Side-chain replacements in a minibinder against Rad52

A tryptophan on a loop was the most distinctive residue of this site on the DNA repair protein Rad52. The binder set against it was a 65-residue minibinder with three helices.

Target sequence: MGNKMTQINKKNMEIWEQLSKTNPKYTKPINKGWGTITTIDPMYQIKMMTNQFGPIGKGWSYHVNYHYTDKLIFAEVSIKYCLDAEWREFGPVCSVAPLGKNNGKLDDEAPKKAMTDALTKAFSHIGLCADVFLNEFDGNKYVIDDFDDQNSVKKTTGSTLNNNVANIKRRQNG

Starting binder: MKDLTEEEMEELLDEFGGAILEAGDDIAQVFFGDDYNPLEFTDENEKLFNEARRIIYDEYKEIKQ

Computed backbone of the complex, before any changes:
Amino acid sequence: MGNKMTQINKKNMEIWEQLSKTNPKYTKPINKGWGTITTIDPMYQIKMMTNQFGPIGKGWSYHVNYHYTDKLIFAEVSIKYCLDAEWREFGPVCSVAPLGKNNGKLDDEAPKKAMTDALTKAFSHIGLCADVFLNEFDGNKYVIDDFDDQNSVKKTTGSTLNNNVANIKRRQNG
Amino acid sequence: MKDLTEEEMEELLDEFGGAILEAGDDIAQVFFGDDYNPLEFTDENEKLFNEARRIIYDEYKEIKQ
């Protein structure tokens, strides 16, 4: 279908489109009862930000605030980046992880889990790996095209995240 | 423990986005262990999943006071 956007809209989408296509090599599926999610390698995401904006600390950075409750740790992530010689900032974007494990012991990885999840979500807000979040990622839909056999099964996570929001509302009402 | 209201769920979605679904599942596995099976979609699993999100909401409100 011919031209989709005005020249102004193309300009607004430049960073998004540069960041939004995920290399399936750096993803892994996780199966859940309600669906499959795609995880994205954190170092791949940092590399993509660095390629786009320059070295961390010079072209972009992030800040994390942690909040501990009795059972949970919350992480709030804000992103700064330099664009057109001006610093821009957005956030915070929040995520959460349990402090304990199934066996009753403390989970020493809980801060990392919360921070990494919040950081991934914050990156997606400027378009990084957005195809995963918008049901546009097809690393291995229901058809088995093998770049990586482990990725051949149940790759639905971009759509899963959007479908999961709708499913959350239906479950909440149901 | 009460289910989240529509307003409470919308607040969680505004703050956490789609991450609340993953967090709820992870927290349900930790808190409810053998009673929660993340590979099944049953009425009991849904109940436990929703209890996990209630815990998230209540503790989130504590840090925002």
């Amino acid at each position: 279908m011919g031209n989709k956007m005005t020249q102004i809209n193309k300009k607004n989408m430049e960073i998004w489109e540069q960041l939004s296509k995920t290399n399936p090599k750096y993803t892994k599926p996780i199966n859940k009862g309600w669906g499959t999610i795609t995880t994205i390698d954190p170092m791949y995401q940092i590399k993509m930000m660095t390629n786009q904006f320059g070295p961390i600390g010079k072209g972009w950075s992030y800040h994390v605030n942690y909040h501990y409750t009795d059972k949970l740790i919350f992480a709030e992530v804000s992103i700064k980046y330099c664009l057109d010689a001006e610093w821009r900032e957005f956030g915070p974007v929040c995520s959460v992880a349990p402090l304990g494990k199934n066996n009753g012991k403390l989970d020493d990885e809980a801060p990392k889990k919360a921070m990494t999840d919040a950081l991934t979500k914050a990156f997606s807000h400027i378009g990084l790996c957005a195809d995963v979040f918008l049901n546009e990622f097809d690393g291995n839909k229901y058809v088995i095209d093998d770049f990586d056999d482990q990725n051949s099964v149940k790759k639905t996570t971009g759509s899963t995240l959007n479908n999961n929001v709708a499913n959350i509302k239906r479950r909440q009402n149901g | 423990m009460k289910d989240l209201t529509e307003e409470e769920m919308e607040e969680l979605l505004d703050e956490f986005g789609g991450a609340i679904l993953e967090a709820g599942d992870d927290i349900a596995q930790v808190f409810f262990g053998d009673d929660y099976n993340p590979l099944e979609f049953t009425d009991e699993n849904e109940k436990l999943f929703n209890e996990a999100r209630r815990i998230i909401y209540d503790e989130y409100k504590e840090i925002k006071q």

At the start, that tryptophan, target Trp34, lay against binder Leu21 and Asp25 on helix 2. Binder Phe16 on helix 1 rested on target Phe74, Cys94, Ser95 and Val96, while helix 3 ran along the strand residues Thr69, Leu72 and Phe74 of the target. Each mutant was made from the best design so far, the current lead, and compared with it. All structures and outcomes came from computation, and none was measured in an experiment.

1. I27Q with F49V ranked far lower than the starting design. Binder Ile27 on helix 2 had touched target Leu72 and Pro98, and binder Phe49 on helix 3 had leaned on target Arg171. The mutant could not be placed reliably on the target. A polar amide on a nonpolar patch and the loss of a large ring were both plausible causes.

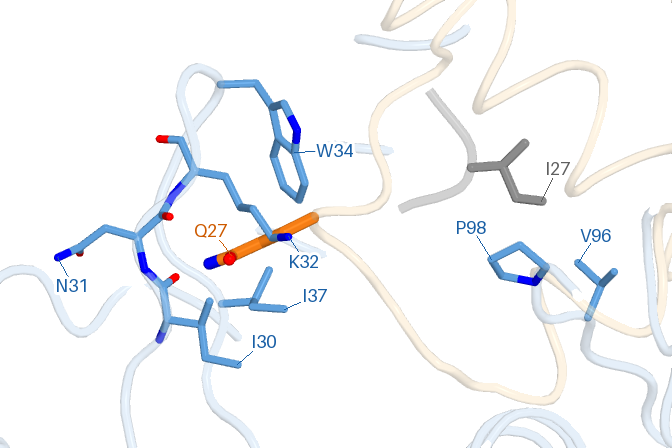
I27Q laid onto the earlier pose near target Trp34, Val96 and Pro98, with the old side chain in gray, the new one in orange and target residues in blue. In every panel, a dashed line is a polar contact in that particular model; the description keeps to bonds found in a majority of the models.

2. E46K and N50K, both on helix 3, made the modelled interaction stronger, and this mutant became the current lead. Binder Glu46 had lain against target Arg171, which Asn50 only grazed. In a shifted pose, Lys46 formed a salt bridge with target Asp146 and Lys50 just reached target Asp148, suggesting that positive charge suited this acidic stretch. Elsewhere, binder Glu59 gained a salt bridge to target Lys71, and binder Asp25 lost its hydrogen bond to target Trp34.

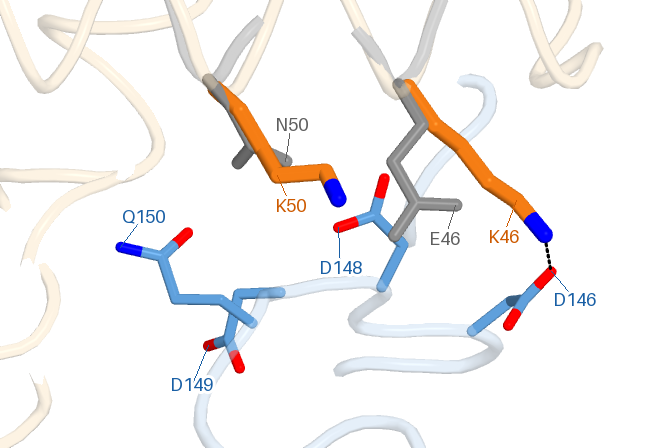
E46K and N50K near target Asp146, Asp148 and Asp149, with the old binder laid onto the new pose.

3. M9L with E59I was predicted to destabilize the complex greatly. Binder Met9 on helix 1 had only brushed target Phe147. Binder Glu59 on helix 3, however, had hydrogen-bonded to target Thr69 and the backbone of Lys71 and Leu72, besides pairing with the Lys71 charge. No dependable pose emerged. Isoleucine could make none of those polar bonds, so E59I was the likelier cause.

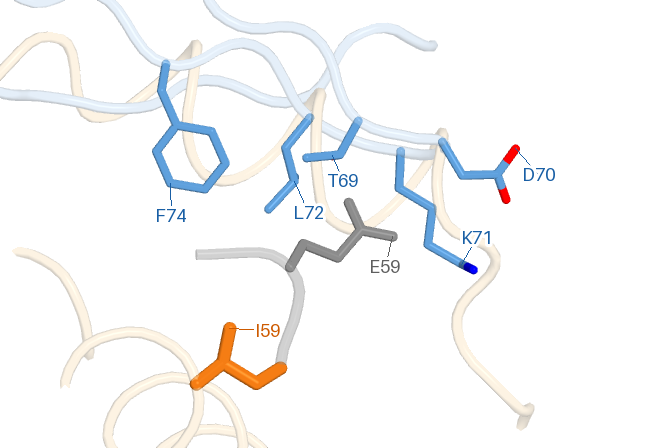
E59I on the earlier pose, beside target Thr69, Lys71 and Leu72.

4. R53H with E59I was far inferior by the score, and its placement was again uncertain. Binder Arg53 on helix 3 had formed a salt bridge with target Asp148, which a shorter, mostly neutral histidine would struggle to keep. Two poor mutants now shared Ile59, which added to the suspicion against it, although neither tested it alone.

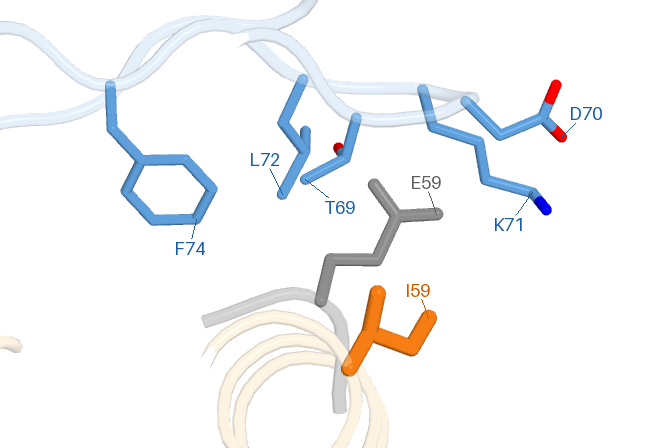
E59I on the earlier pose, with target Thr69, Asp70, Lys71 and Phe74.

5. E22D with K50Q ranked lower than the current lead. Binder Glu22 on helix 2 had touched target Ile37 near the like charge of Asp117, whereas Asp22 found a salt bridge with target Lys32. But Gln50 lost the light contact with target Asp148, the pose moved, and binder Glu59 lost its salt bridge and backbone hydrogen bond to target Lys71. These losses apparently outweighed the new ion pair.

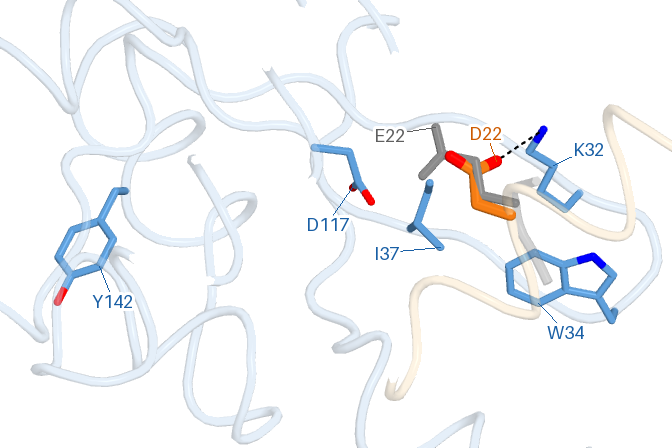
E22D among target Lys32, Trp34, Ile37 and Asp117.

6. E10R with P38Q was expected to hurt a great deal. Binder Glu10 on helix 1 had paired with target Arg171, and binder Pro38, in a loop, had shared a backbone hydrogen bond with target Gly33. The mutant had no trustworthy pose. Charge reversal may have turned attraction into repulsion, and removing proline may have loosened the loop.

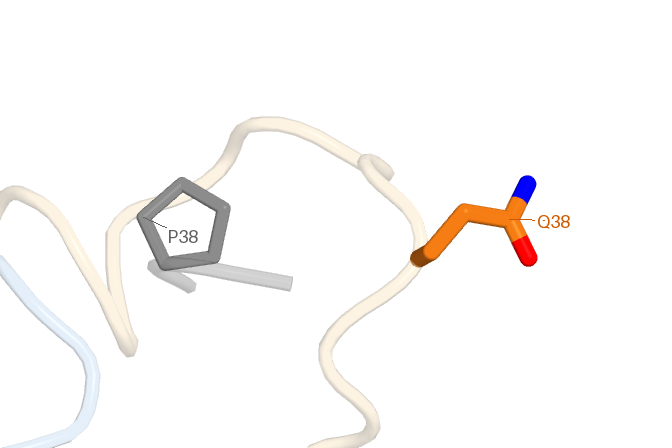
P38Q laid onto the earlier pose, with no target residue near enough to draw.

7. With L4K and E59N, the modelled interaction got weaker. Binder position 4, in a loop, had no lasting target contact in either form. Asn59 kept the hydrogen bond to target Thr69 and the packing on Leu72 and Phe74, but lost the bonds to the target backbone and the salt bridge to Lys71 as the pose shifted. This suggested that a negative charge served position 59 better than polarity alone.

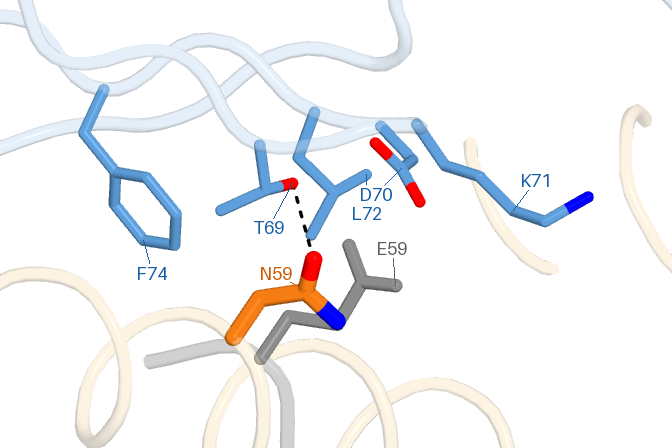
E59N beside target Thr69, Lys71, Leu72 and Phe74.

8. G33N with K47Q ranked much lower and could not be positioned with confidence. The binder's own Gly33, in a loop, had scarcely met target Asn102, and binder Lys47 on helix 3 had no steady partner, so the contacts did not explain the result. The loop may have needed a backbone shape that glycine adopts most easily.

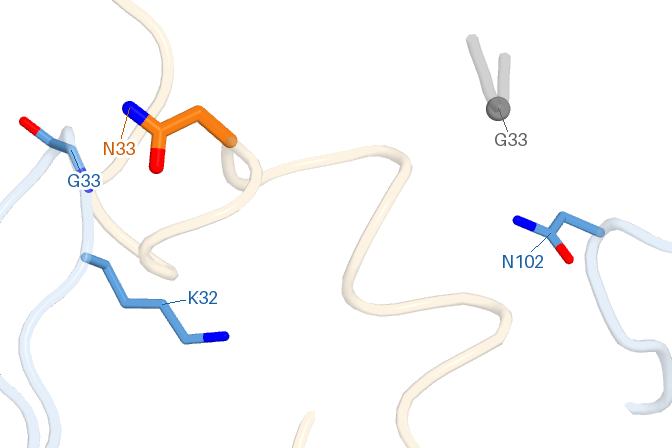
Binder G33N on the earlier pose, near target Lys32, Gly33 and Asn102.

9. L4S with E10Q was predicted to destabilize the complex severely. Binder position 4 still made no steady contact, while Gln10 gave up the packing and salt bridge with target Arg171. The binder shifted, parting its Phe49 from target Trp34 and its Glu59 from the backbone of target Lys71. Both mutants lacking the acid at position 10 had fared badly, which hinted that it helped hold this pose.

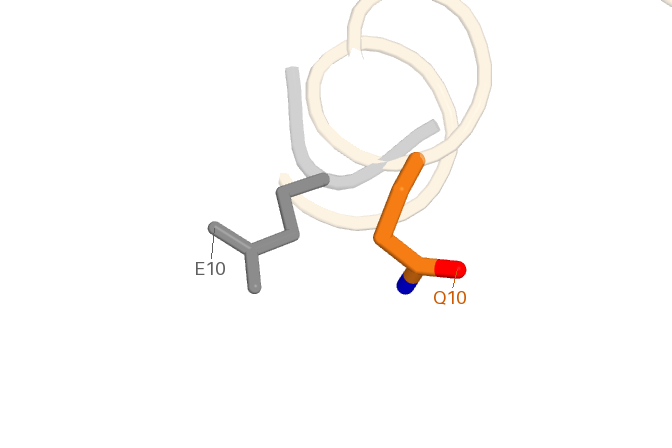
E10Q with the old binder laid onto the new pose and no target residue close enough to show.

10. F16W, Y36V, F41A and I55V together were far inferior by the score, with no reliable pose. Binder Phe16 had covered the target patch around Phe74 and Val96, and Phe41, in a binder loop, had touched target Gly33, Trp34 and Asp146. Binder Tyr36 and Ile55 had made only glancing contacts. Tryptophan may have crowded the patch, or alanine may have left a gap, but four simultaneous replacements could not be disentangled.

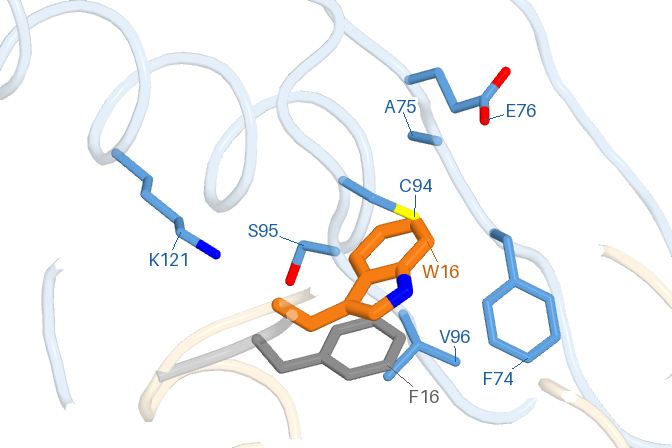
F16W on the earlier pose, against target Phe74, Cys94, Ser95 and Val96.

11. A23R and I27V, both on helix 2, were expected to help and were carried forward in the current lead. Binder Ala23 had hardly reached target Val96, whereas Arg23 lay against it and hydrogen-bonded to its backbone. Val27 stayed on target Pro98 but let go of Leu72. The gain plausibly came from arginine, whose long chain can pack while its tip donates hydrogen bonds, though it was not tested separately.

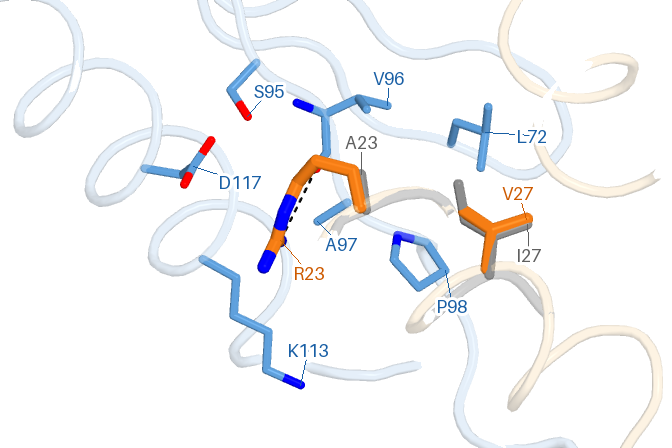
A23R and I27V with target Leu72, Val96, Pro98 and Asp117.

12. A19S, K46R, F49R and E59D were predicted to stabilize the complex, and all four entered the current lead. On helix 2, Ser19 hydrogen-bonded to target Asp117 and Lys121, where alanine had made only faint contacts. Binder Lys46 had by then merely grazed target Asp148, but Arg46 formed salt bridges with both Asp146 and Asp148. Arg49 kept the phenylalanine's contact with target Trp34 and added a bridge to Asp146. The shorter Asp59 lost the bonds to the target backbone, but held target Thr69 and restored the bridge to Lys71. Better charge matching was a reasonable explanation, with no single replacement earning the credit.

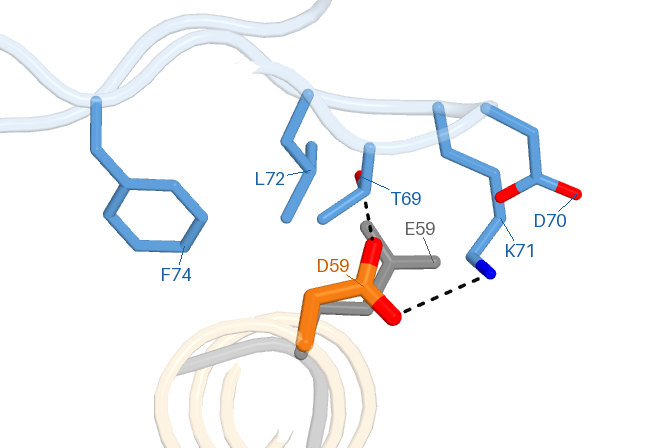
E59D beside target Thr69, Asp70, Lys71 and Leu72.

13. R23I with D25L made the modelled interaction much weaker. Ile23 still touched target Val96, but lacked arginine's backbone hydrogen bond and the salt bridge it had by now made with target Asp117. Leu25 lay against target Trp34 and Ile144, without aspartate's bridge to Lys32 or hydrogen bond to Trp34. The pose moved and helix 1 lost contacts too. Nonpolar packing seemed a poor substitute for these polar bonds.

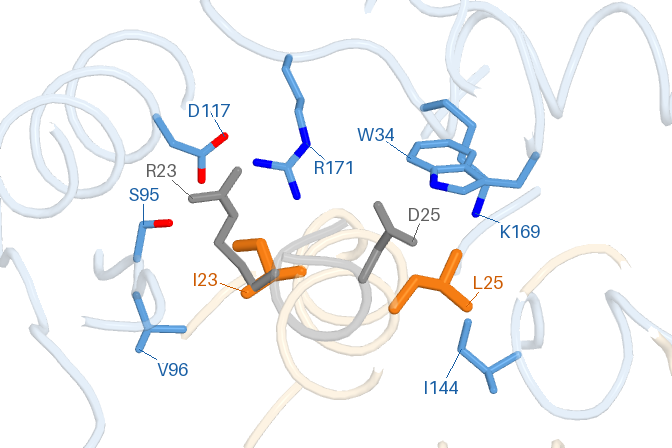
R23I and D25L with target Trp34, Val96, Asp117 and Ile144.

14. F31Y with L39D ranked about level with the current lead, which was retained. On helix 2, Tyr31 kept the ring's contact with target Lys71 and added hydrogen bonds to the backbone of Lys71, Leu99 and Gly100. Binder loop position 39 only skimmed target Gly33 either way. Losses elsewhere, including the bridge from binder Glu6 to target Lys155, may have cancelled the new bonds.

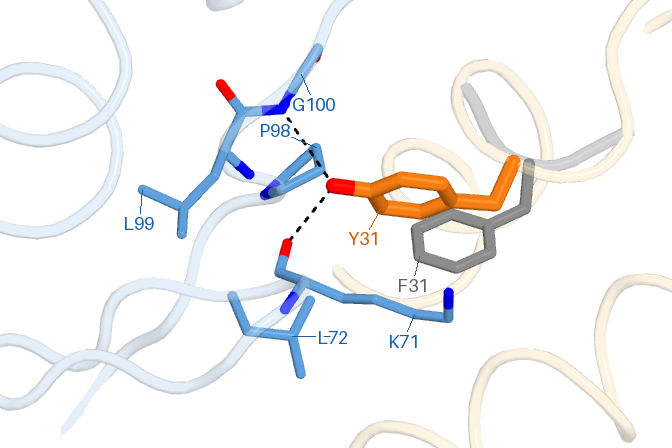
F31Y near target Lys71, Pro98, Leu99 and Gly100.

15. E10I and L13N, both on helix 1, were expected to hurt badly. Binder Glu10 had by now settled against target Thr156, and binder Leu13 against Ser152, Val153 and Thr156 on the same target helix. The mutant's placement was unresolved. A shorter, polar asparagine probably packed less well than leucine, although the acid at position 10 had also been removed once more.

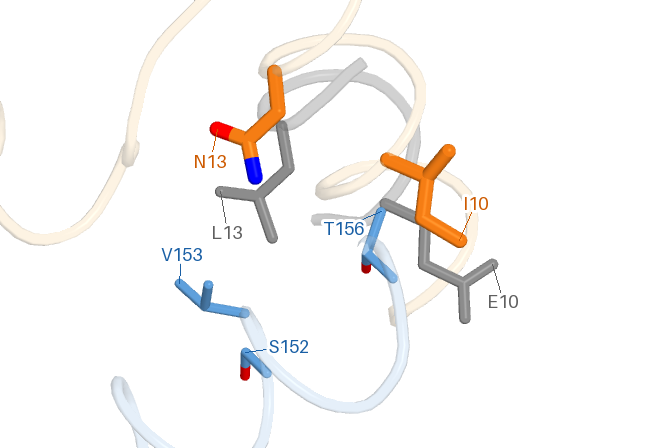
L13N and E10I on the earlier pose, facing target Ser152, Val153 and Thr156.

16. L21H with F31Q ranked far lower and yielded no credible pose. Binder Leu21 had nestled against target Trp34, Ile144 and Asp149, and binder Phe31 had lain along target Lys71. Both replacements put polar groups where helix 2 had offered nonpolar surface, and either could have spoiled the fit.

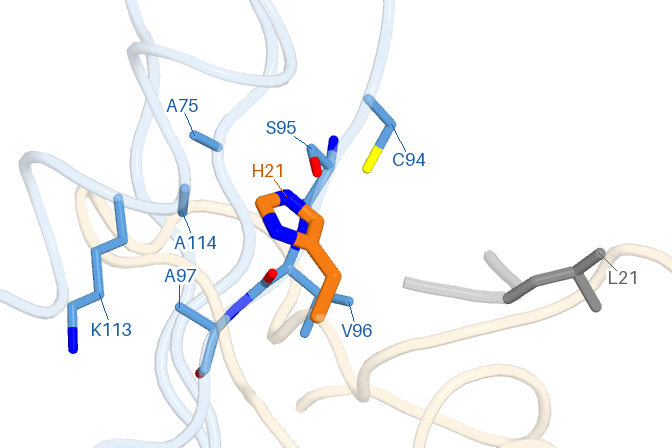
L21H laid onto the earlier pose, with target Cys94, Ser95, Val96 and Lys113.

17. R46L with D59E was predicted to destabilize the complex markedly. Leu46 found no steady partner in place of arginine's salt bridges to target Asp146 and Asp148. Glu59 kept the hydrogen bond to target Thr69 but not the bridge to Lys71, and helix 1 lost contacts as the pose shifted. Since glutamate had served at position 59 in earlier leads, R46L was the more probable cause.

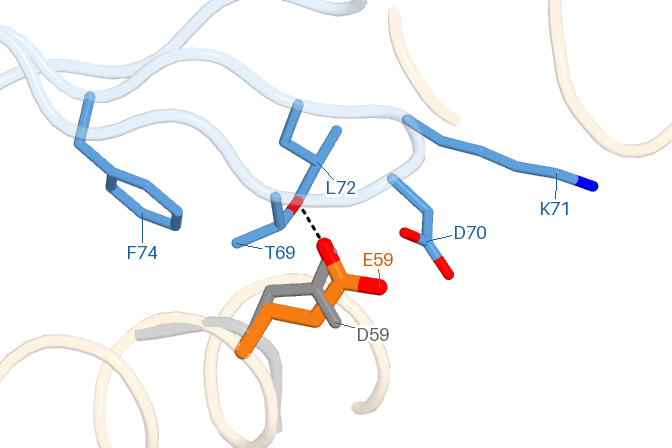
D59E beside target Thr69, Lys71, Leu72 and Phe74.

18. L13I with D59E left the modelled interaction about unchanged, and the current lead stayed. Ile13 touched target Ser152, Val153 and Thr156 just as leucine had, while Glu59 again held target Thr69 without bridging to Lys71. Either acid thus appeared acceptable at position 59, which strengthened the inference that the previous mutant had suffered from losing Arg46.

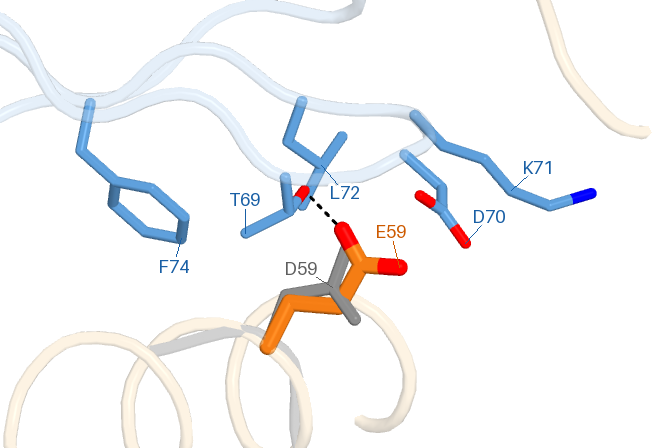
D59E with target Thr69, Asp70, Lys71 and Phe74.

The best design overall was mutant 12, which carried A19S, A23R, I27V, E46R, F49R, N50K and E59D relative to the start. It ranked far higher than the starting binder, and its interface was predicted with confidence.

Final binder: MKDLTEEEMEELLDEFGGSILERGDDVAQVFFGDDYNPLEFTDENRKLRKEARRIIYDDYKEIKQ

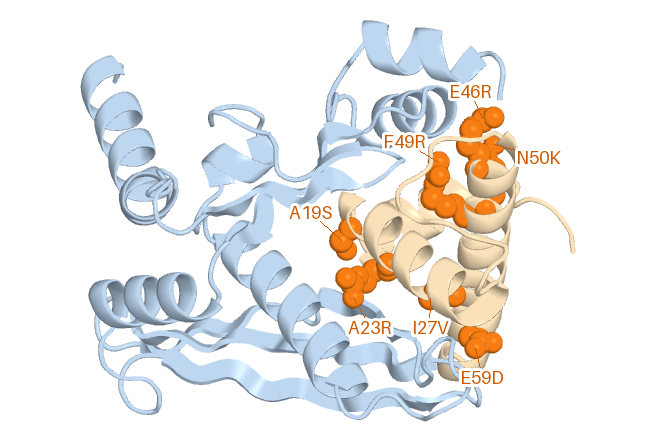
The whole final complex, with the target in pale blue, the binder in pale orange and side chains that differ from the start as orange spheres.

Taken together, the predictions favored a binder that combined nonpolar packing with matched charges. In the best design, binder Phe16 covered target Phe74 and Val96, binder Leu21 and Phe41 met target Trp34, and binder Val27 and Val30 sat on target Pro98. Either leucine or isoleucine suited binder position 13, against target Val153, and either phenylalanine or tyrosine suited position 31, against target Lys71.

On helix 3, the predictions favored basic side chains at 46, 49, 50 and 53, facing target Asp146, Asp148 and Asp149, and an acid at 59 beside target Thr69 and Lys71. On helix 2 they favored hydrogen-bonding partners: Ser19 for target Asp117 and Lys121, Arg23 for target Asp117 and the Val96 backbone, and Asp25 for target Lys32 and Trp34.

They disfavored mutants with aliphatic replacements at binder positions 23, 25, 46 or 59, or polar ones at 13, 21 or 27. The same held for mutants that removed binder Glu10, enlarged Phe16, or altered the loop residues Gly33, Pro38 and Phe41. Because every mutant combined replacements, each of these preferences remained an inference about its position.